The binder, a helical miniprotein of 70 residues, covers one continuous face near the start of its target, a TetR-family transcriptional regulator from Actinomycetes. That face includes the flexible N-terminal tail, the first helix, and parts of later helices and loops. At its middle is a greasy patch, and around it are many acidic side chains and a few basic ones. Proteins of this family typically bind DNA and regulate genes.

Target: MPAEDPRQRAIDAAVELFHREGFGAVGIDRLTTSIGMSKRTLYKYFDSKDDLLLAVLDSCEGMALRDLPDEDDDSSPRDRILAVFDAQAKYCTDPDFAGCFFVNIATEFRDPDHRAVRIAADHKAKLTQFLVRQARLAGVAAPDDLAEQLTVLHTGAADYALLYGHYPDSTRTAVAALLTAAGL
Starting design: SVDEIVRKAKTKREAKEILKYLLDILREMKPKASEEEREKIDKLEKRARFLLYHFIFGGEAAWERFQEQR

Co-folded model of the target and the binder:
Amino acid sequence: MPAEDPRQRAIDAAVELFHREGFGAVGIDRLTTSIGMSKRTLYKYFDSKDDLLLAVLDSCEGMALRDLPDEDDDSSPRDRILAVFDAQAKYCTDPDFAGCFFVNIATEFRDPDHRAVRIAADHKAKLTQFLVRQARLAGVAAPDDLAEQLTVLHTGAADYALLYGHYPDSTRTAVAALLTAAGL
Amino acid sequence: SVDEIVRKAKTKREAKEILKYLLDILREMKPKASEEEREKIDKLEKRARFLLYHFIFGGEAAWERFQEQR
């Protein structure tokens, strides 16, 4: 057997399945077939499908930030914020687009106190933290409020795209208006 | 480097398969490696996993951006 870390191999295989097909729709038989592992072996490492999901979420460390602009270039805070939404628009046109993985977890469980939802929210919060930093760099009077508004738009645009099958191009217009009103 | 090997893929699907294969090889090598070699293997594994998840979560758009940046 070429793999020496069966736990991480199972996690890596489950990431794509849960993202593309949805956590609830992916049964144990689907997992064991895709991973190439027996049910007995899988349950040796994970007490349940929920425990596997928690490990998947932990393994996604840093993924929320990887689509964000670098902060060490010459771009203005305004341009960095706009770049977040431009990147989102591109991502939402992908034929494999399945929404935001972390927001989808909240929709699946409908319980903000559930461990999986708390971890997913922590991942999403990294986007908001980036937006707060840009607002502060630009001298915005209420940077947390602006970042919250932008996060609402970012979250809503992705769900809109999932619901209607196309990205809402008016999102960029709304973002630009908020930035102008805030003094950007 | 991991990036150079992955760029030889013609499709996102092929790139993901290459990354899964690279991860399997790196994990097999790690127990047999010296301490210095293990540190290098860990860096390569981190990069390979990052790219695999990047293509999973970002799809074709992430694959296209990866190819355009070099």

All structures and outcomes here are computed, not measured; they are what a structure prediction model expects, and real binding may differ.

In the starting model, the binder's F57 sits in the greasy patch, against the target's V15, H19, C60, M63 and F101. Y53 is beside it and F50 lies over M63 and R66. Basic residues on the binder's helix 2 (K12, K16, K20, R27) pair with the target's D96, E16 and D12. On helix 4, E60 makes a backbone hydrogen bond to D94, and R65 pairs with D67.

## Mutant 1: R65L

R65 is on the binder's helix 4, at the edge of the interface, where it forms a salt bridge with the target's D67. The change replaces it with leucine. The R65L variant is predicted to show stronger binding than the starting design, so it is carried forward. L65 gives up D67 and lies against the target's K90 and Y91. K20 and R49 also lose salt bridges, to E16 and D12. Greasy contact with Y91 may be worth more here than the charge pair.

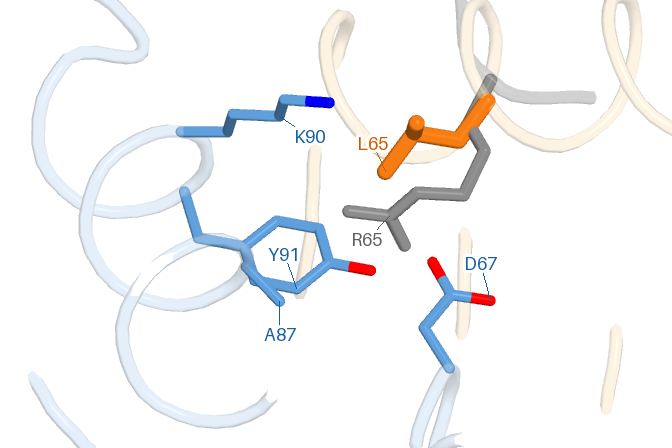
Close-up of R65L, with the old side chain in gray, the new one in orange and the target's D67, A87, K90 and Y91 in blue. The close-ups each come from a single predicted structure, whose polar contacts are dashed; some don't hold up in repeat predictions, and the text doesn't count them.

## Mutant 2: E28F, L52K

Two changes come together. E28, at the end of helix 2, rests on the target's A3, and L52 on helix 3 rests on D12. Once E28F and L52K are introduced, the binder becomes a weaker binder, by prediction, and both are dropped. F28 moves to the target's E4, while K52 has only marginal contact with D12 and no salt bridge. An aromatic ring gains little from an acidic neighbor, which may contribute, but the two effects can't be separated.

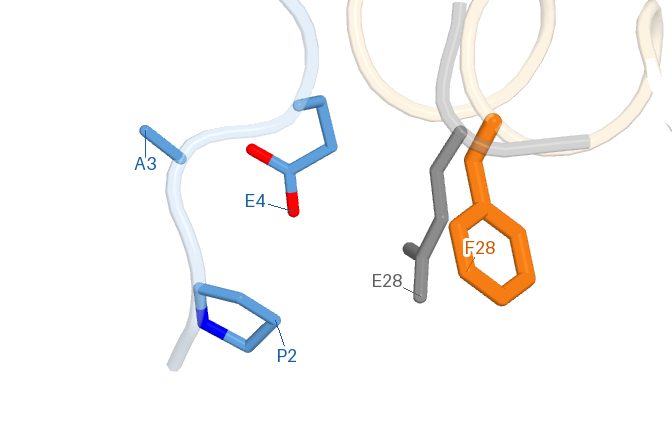
Close-up of E28F, with the target's P2, A3 and E4.

## Mutant 3: I56R, A61R

Here two arginines go in. I56 on helix 3 lies against the target's V15 and E16. A61 on helix 4 touches K90 and Y91, and its backbone hydrogen-bonds to D94. Predicted affinity for the target after I56R and A61R: greatly reduced. The best design so far stays as it was. The model no longer places either arginine reliably, so there are no new contacts to interpret. Two long, charged side chains where small or greasy ones sat may simply not fit, though which does more harm is unknown.

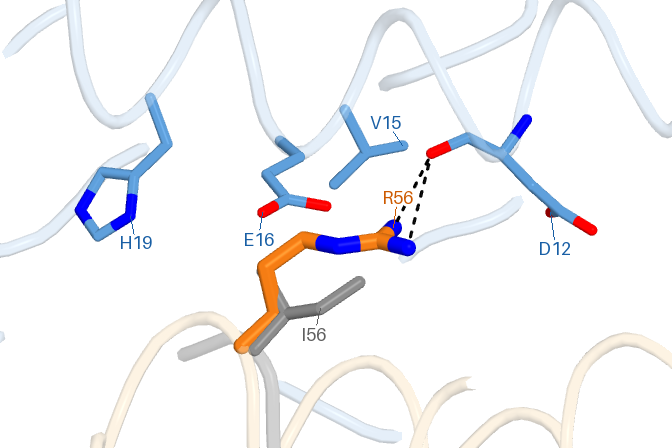
Close-up of I56R, with the target's D12, V15, E16 and H19.

## Mutant 4: L23R, H54W

L23 on helix 2 has only slight contact with the target's D12. H54 on helix 3 lies over R66 and hydrogen-bonds to D67. The changes are L23R and H54W. Probably, the pair leaves the binder binding the target less tightly, and neither is kept. R23 does form a salt bridge with D12 and touches Q8, and W54 reaches M63, R66 and Y91. But R27 loses its own bridge to D12, K12 loses D96, and Y53 loses its hydrogen bond to S59. The new charge pair seems to replace an old one rather than add to it.

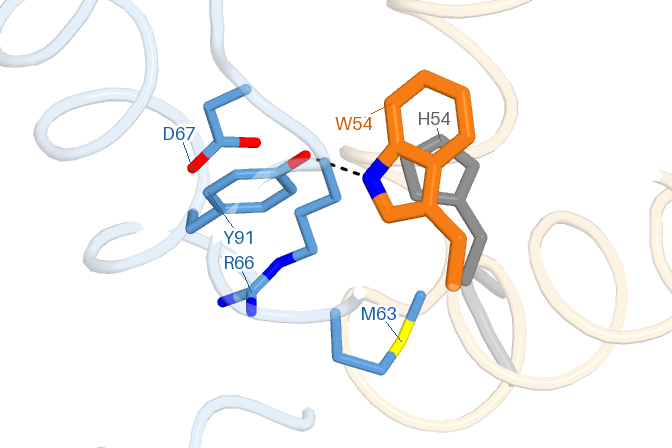
Close-up of H54W, with the target's M63, R66, D67 and Y91.

## Mutant 5: H54S

This change takes the same histidine, with its contacts to the target's R66 and D67, down to a small serine. The H54S variant is predicted to show binding on par with the best design so far, which is kept. S54 only grazes M63 and R66, the hydrogen bond to D67 is gone, and L65 no longer touches Y91. Since so much contact disappears at so little predicted cost, H54 probably contributes little.

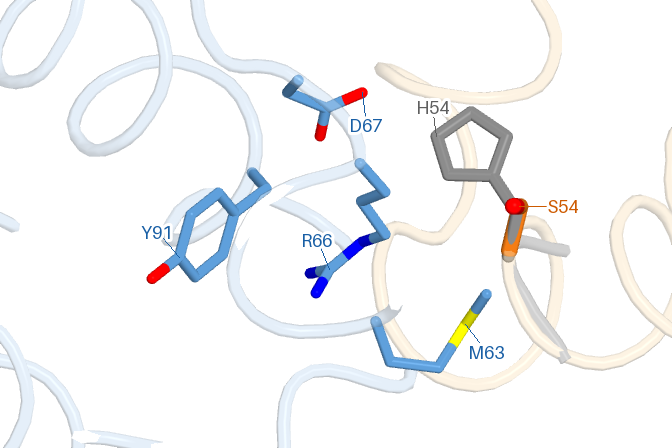
Close-up of H54S, with the target's M63, R66, D67 and Y91.

## Mutant 6: E28W, I56K, E60T

Three changes come together: E28, resting on the target's A3; I56, against V15 and E16; and E60, whose backbone hydrogen-bonds to D94. Once E28W, I56K and E60T are introduced, the binder is expected to become a weaker binder, and all three are dropped. W28 now sits on P2. K56 keeps its neighbors and adds a salt bridge with E16, and T60 keeps the backbone bond. Y53 loses its hydrogen bond to S59. With more contacts gained than lost, the model's contacts do not explain the decline.

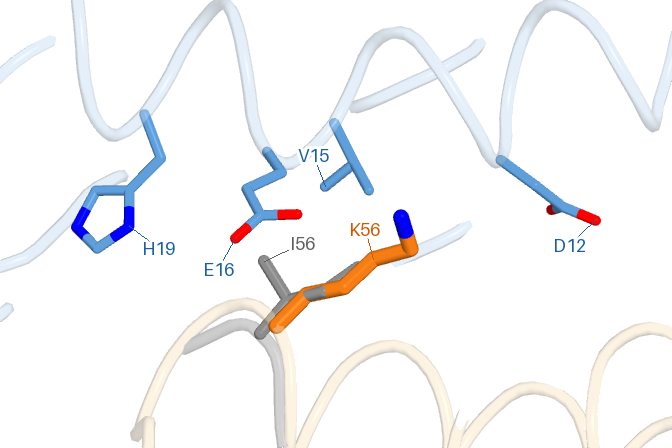
Close-up of I56K, with the target's D12, V15, E16 and H19.

## Mutant 7: Y53L

Y53 is central on helix 3. It hydrogen-bonds to the target's D12 and S59 and touches V15, C60 and M63 as well. Leucine replaces it, alone. Predicted affinity for the target after Y53L: reduced. Y53 stays. L53 keeps only V15 and M63. R49 compensates in part, with a salt bridge to D12 and a hydrogen bond to the backbone of S59. Leucine is greasy but has no hydroxyl and less surface, so it likely cannot serve both the polar and the greasy neighbors.

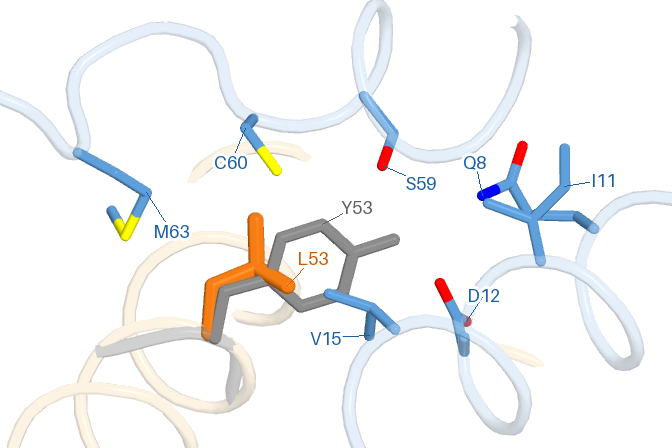
Close-up of Y53L, with the target's Q8, I11, D12, V15, S59, C60 and M63.

## Mutant 8: K16R

K16 on helix 2 forms a salt bridge with the target's E16, and the change swaps one basic residue for another. Probably, K16R leaves the binder binding the target just as tightly, so the best design so far keeps its lysine. R16 makes the same salt bridge, and F50 additionally touches G62. Either basic side chain appears to satisfy E16.

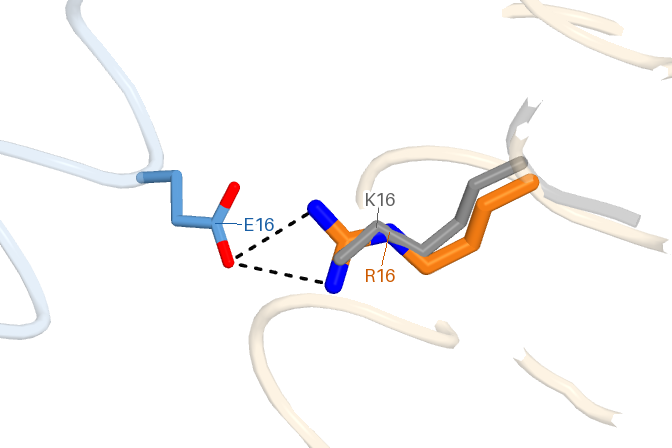
Close-up of K16R, with the target's E16.

## Mutant 9: I56L

I56, against the target's V15 and E16, is changed by itself to leucine, a side chain of the same size and greasiness but a different shape. The I56L variant is predicted to show weaker binding than the best design so far, and isoleucine stays. L56 still touches E16 but loses V15. The likely reason is shape: the branch close to the backbone seems to suit this spot better.

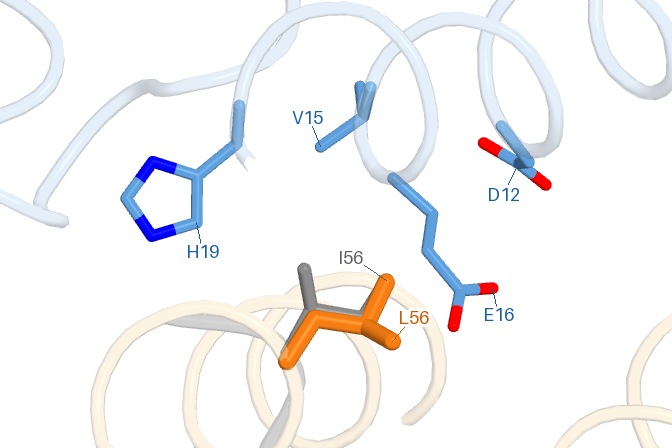
Close-up of I56L, with the target's D12, V15, E16 and H19.

## Mutant 10: D24G, R27W, E28Q

Three neighbors on helix 2 change. D24 only grazes the target's A3, R27 touches D5 and Q8 and pairs with D12, and E28 rests on A3. Once D24G, R27W and E28Q are introduced, the binder becomes, by prediction, a much tighter binder, and all three are carried forward. W27 spreads over A3, E4, D5 and P6, while Q28 hydrogen-bonds to the backbone of A3. Y21 now reaches M1 and P2, and I25 reaches P2. A broad aromatic surface probably suits this proline-containing tail, but the shares of the three changes are unknown.

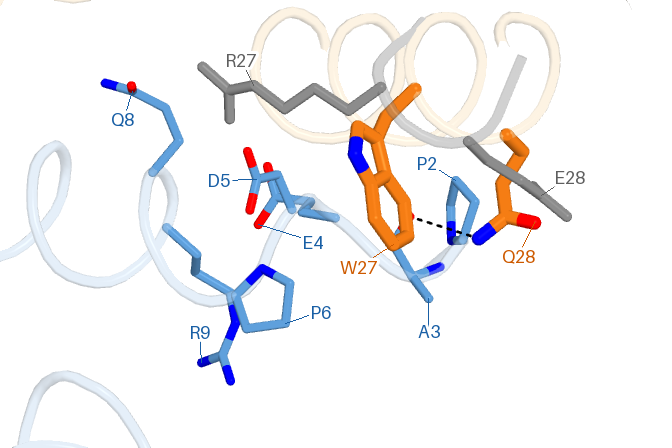
Close-up of R27W and E28Q, with the target's P2, A3, E4, D5, P6, Q8 and R9.

## Mutant 11: F50E

F50 on helix 3 lies over the target's M63 and R66. The change puts an acid there. Predicted affinity for the target after F50E: reduced. Phenylalanine stays. E50 has only faint contact with M63 and R66 and forms no salt bridge with the arginine, although the charges are opposite. Losing greasy contact with M63 is the likely cost.

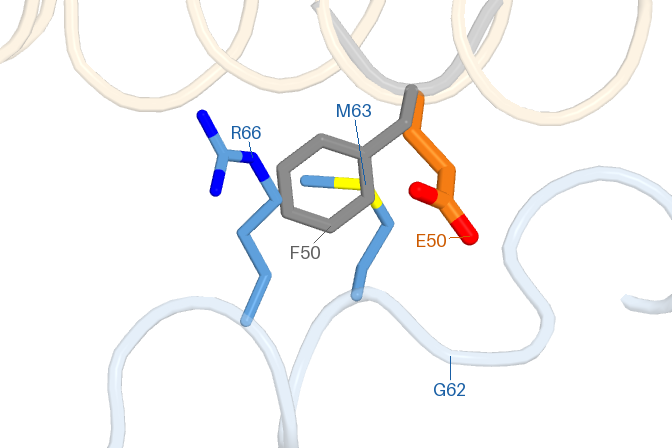
Close-up of F50E, with the target's G62, M63 and R66.

## Mutant 12: I25L, F57E

I25 on helix 2 touches the target's P2, and F57 on helix 3 fills the patch formed by V15, H19, C60, M63 and F101. The changes are I25L and F57E. Probably, they leave the binder binding the target far less tightly, and both are dropped. The model no longer settles on a position for either side chain. A charged group in a greasy pocket is the likelier culprit, since I25L is a mild swap, but the two were not tested apart.

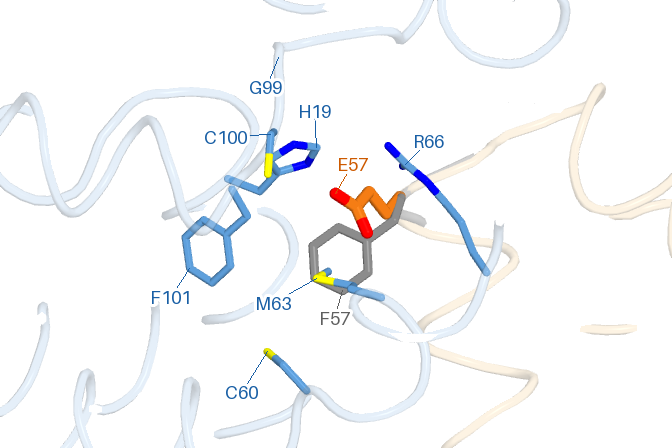
Close-up of F57E, with the target's H19, C60, M63, R66, G99, C100 and F101.

## Mutant 13: G24F, A61M

G24 only grazes the target's P2, A3 and E4. A61 touches Y91, and its backbone hydrogen-bonds to D94. Both become larger, as F24 and M61. The G24F, A61M variant is predicted to show weaker binding than the best design so far, which stands. M61 keeps the backbone bond and adds K90, but F24 finds no steady partner, and Y21 and I25 lose their contacts with the tail. Bulk at position 24 may crowd that region.

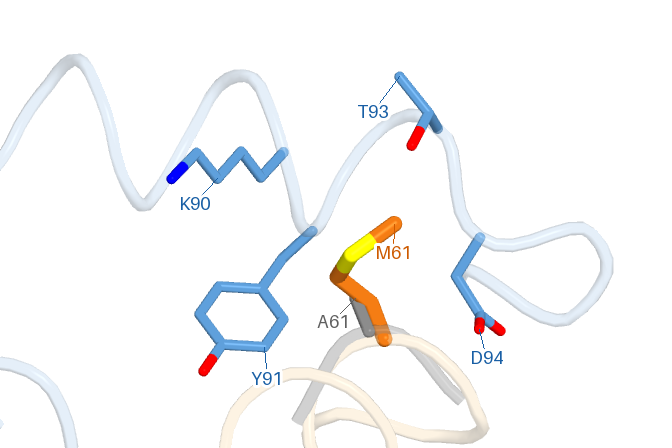
Close-up of A61M, with the target's K90, Y91, T93 and D94.

## Mutant 14: E17P, F57Q

E17 on helix 2 is only marginally in contact with the target's M1, while F57 fills the greasy patch. The changes are E17P and F57Q. Once they are introduced, the binder is predicted to become a much weaker binder, and neither is kept. Q57 holds on to V15 and H19 but loses C60, M63 and F101. K16 also loses its salt bridge with E16. A polar side chain in the patch and a proline, which disrupts helices, are both plausible causes.

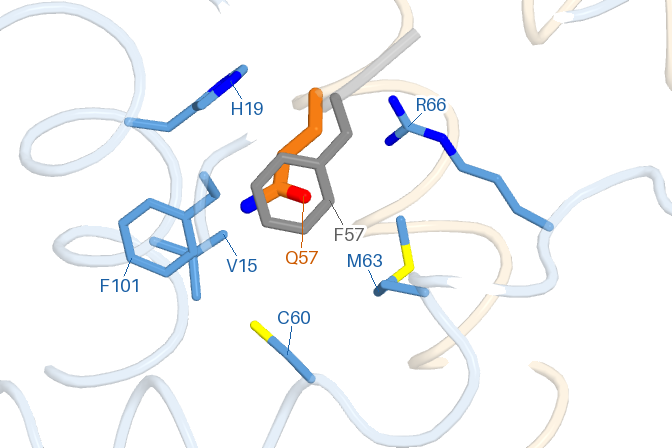
Close-up of F57Q, with the target's V15, H19, C60, M63, R66 and F101.

## Mutant 15: L23E, I25H

L23 grazes the target's E4 and D12, and I25 lies against P2. The changes make them E23 and H25. Predicted affinity for the target after L23E and I25H: reduced. Both are dropped. E23 sits near D12, H25 has only slight contact with P2, and R49 loses its salt bridge with D12. W27 gains a hydrogen bond to D5. Like charges repel, so an acid facing D12 is a reasonable suspect, though not an isolated one.

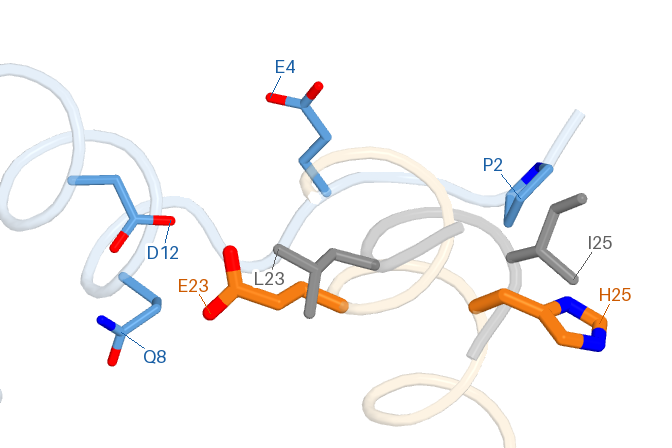
Close-up of L23E and I25H, with the target's P2, E4, Q8 and D12.

## Mutant 16: K20R, E60N

K20 on helix 2 makes only loose contact with the target's M1 and E4. E60 on helix 4 hydrogen-bonds to D94 through its backbone. The changes are K20R and E60N. Probably, they leave the binder binding the target more tightly, and both are carried forward. R20 forms a salt bridge with E4 and lies against R9, despite the like charge there. N60 keeps the same backbone bond. The new salt bridge is the visible difference, but E60N may contribute too.

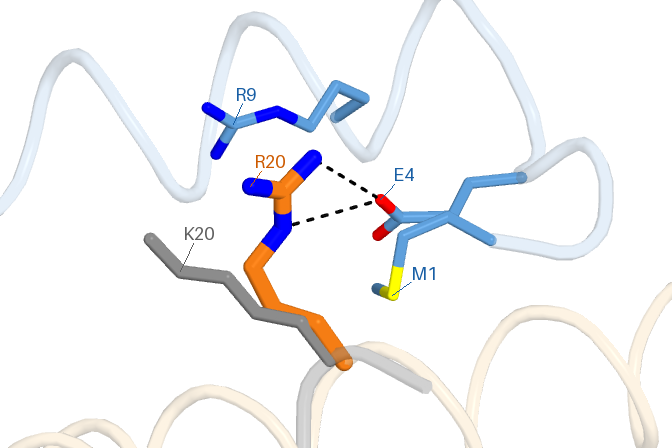
Close-up of K20R, with the target's M1, E4 and R9.

## Mutant 17: K8Q, L65R

K8 on helix 1 has no steady contact with the target, and L65 lies against K90 and Y91. K8Q comes with L65R, which restores the original arginine. The K8Q, L65R variant is predicted to show binding on par with the best design so far, which is kept. R65 regains its salt bridge with D67 but sits near the like-charged K90, and Q8 still touches nothing. Gains and losses may roughly cancel, so leucine's advantage here looks dependent on the rest of the design.

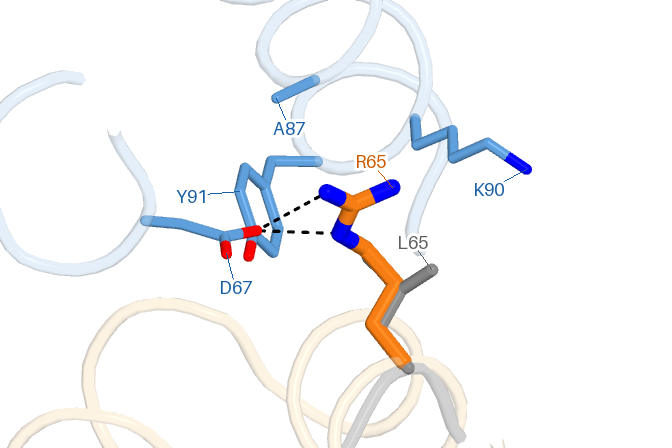
Close-up of L65R, with the target's D67, A87, K90 and Y91.

## Mutant 18: W27Y, Q28E, H54Y

W27 covers the target's A3, E4, D5 and P6, Q28 grazes P2 and A3, and H54 lies over R66. The changes are W27Y, Q28E and H54Y. Once they are introduced, the binder becomes, by prediction, a weaker binder, and none is kept. Y27 touches only E4 and D5. E28 hydrogen-bonds to the backbone of A3, and Y54 to D67 and Y91. The smaller ring at position 27 may cost more than these bonds return.

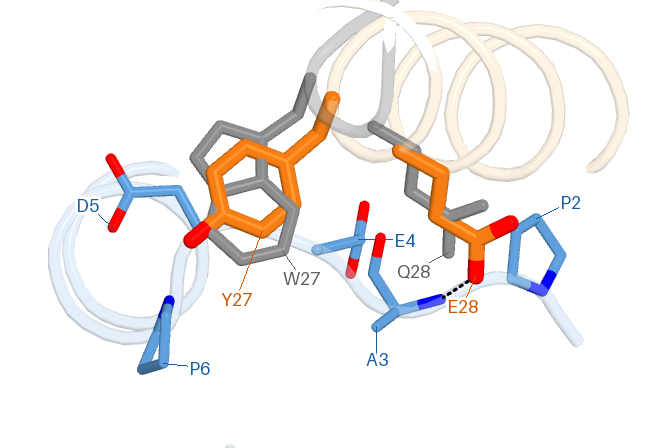
Close-up of W27Y and Q28E, with the target's P2, A3, E4, D5 and P6.

## The final design

The best design overall is mutant 16, predicted to bind much more tightly than the starting design. It carries R65L, D24G, R27W, E28Q, K20R and E60N.

Final design: SVDEIVRKAKTKREAKEILRYLLGILWQMKPKASEEEREKIDKLEKRARFLLYHFIFGGNAAWELFQEQR

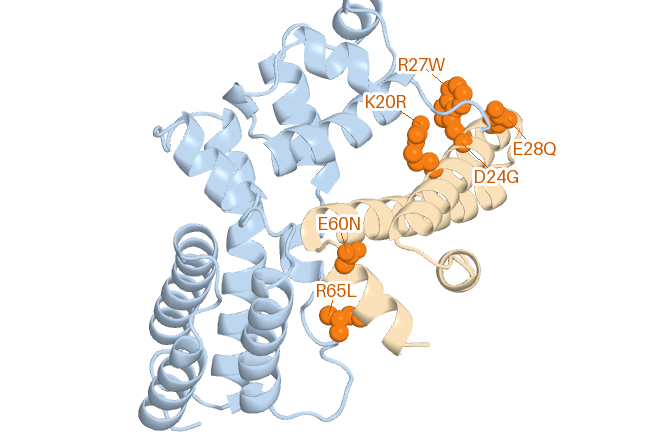
The whole final complex, with the target in pale blue, the binder in pale orange and the side chains that differ from the start as orange spheres.

## What this target wants from a binder

The predictions favor a greasy, aromatic center. Position 57 should stay phenylalanine: both polar replacements coincide with the largest predicted losses, though each came with a second change. F50 and Y53 are better supported, because F50E and Y53L were each tested alone. Position 56 favors isoleucine, since even leucine alone is predicted to be worse.

For the target's N-terminal tail, the predictions favor tryptophan at 27, with glycine at 24 and glutamine at 28, although these arrived together. Around them, basic side chains suit the target's acids: lysine or arginine at 16 for E16, and probably arginine at 20 for E4. An acid at 23, near D12, is best avoided.

On helix 4, position 61 seems to prefer a small residue. Position 60 bonds through its backbone, so its side chain may matter less. Position 65 accepts leucine or arginine in the later design, and position 54 tolerates serine, at least in the earlier one. Above all, the predictions advise against putting charge into the central patch, and against counting a new contact as a gain before checking what its neighbors lose.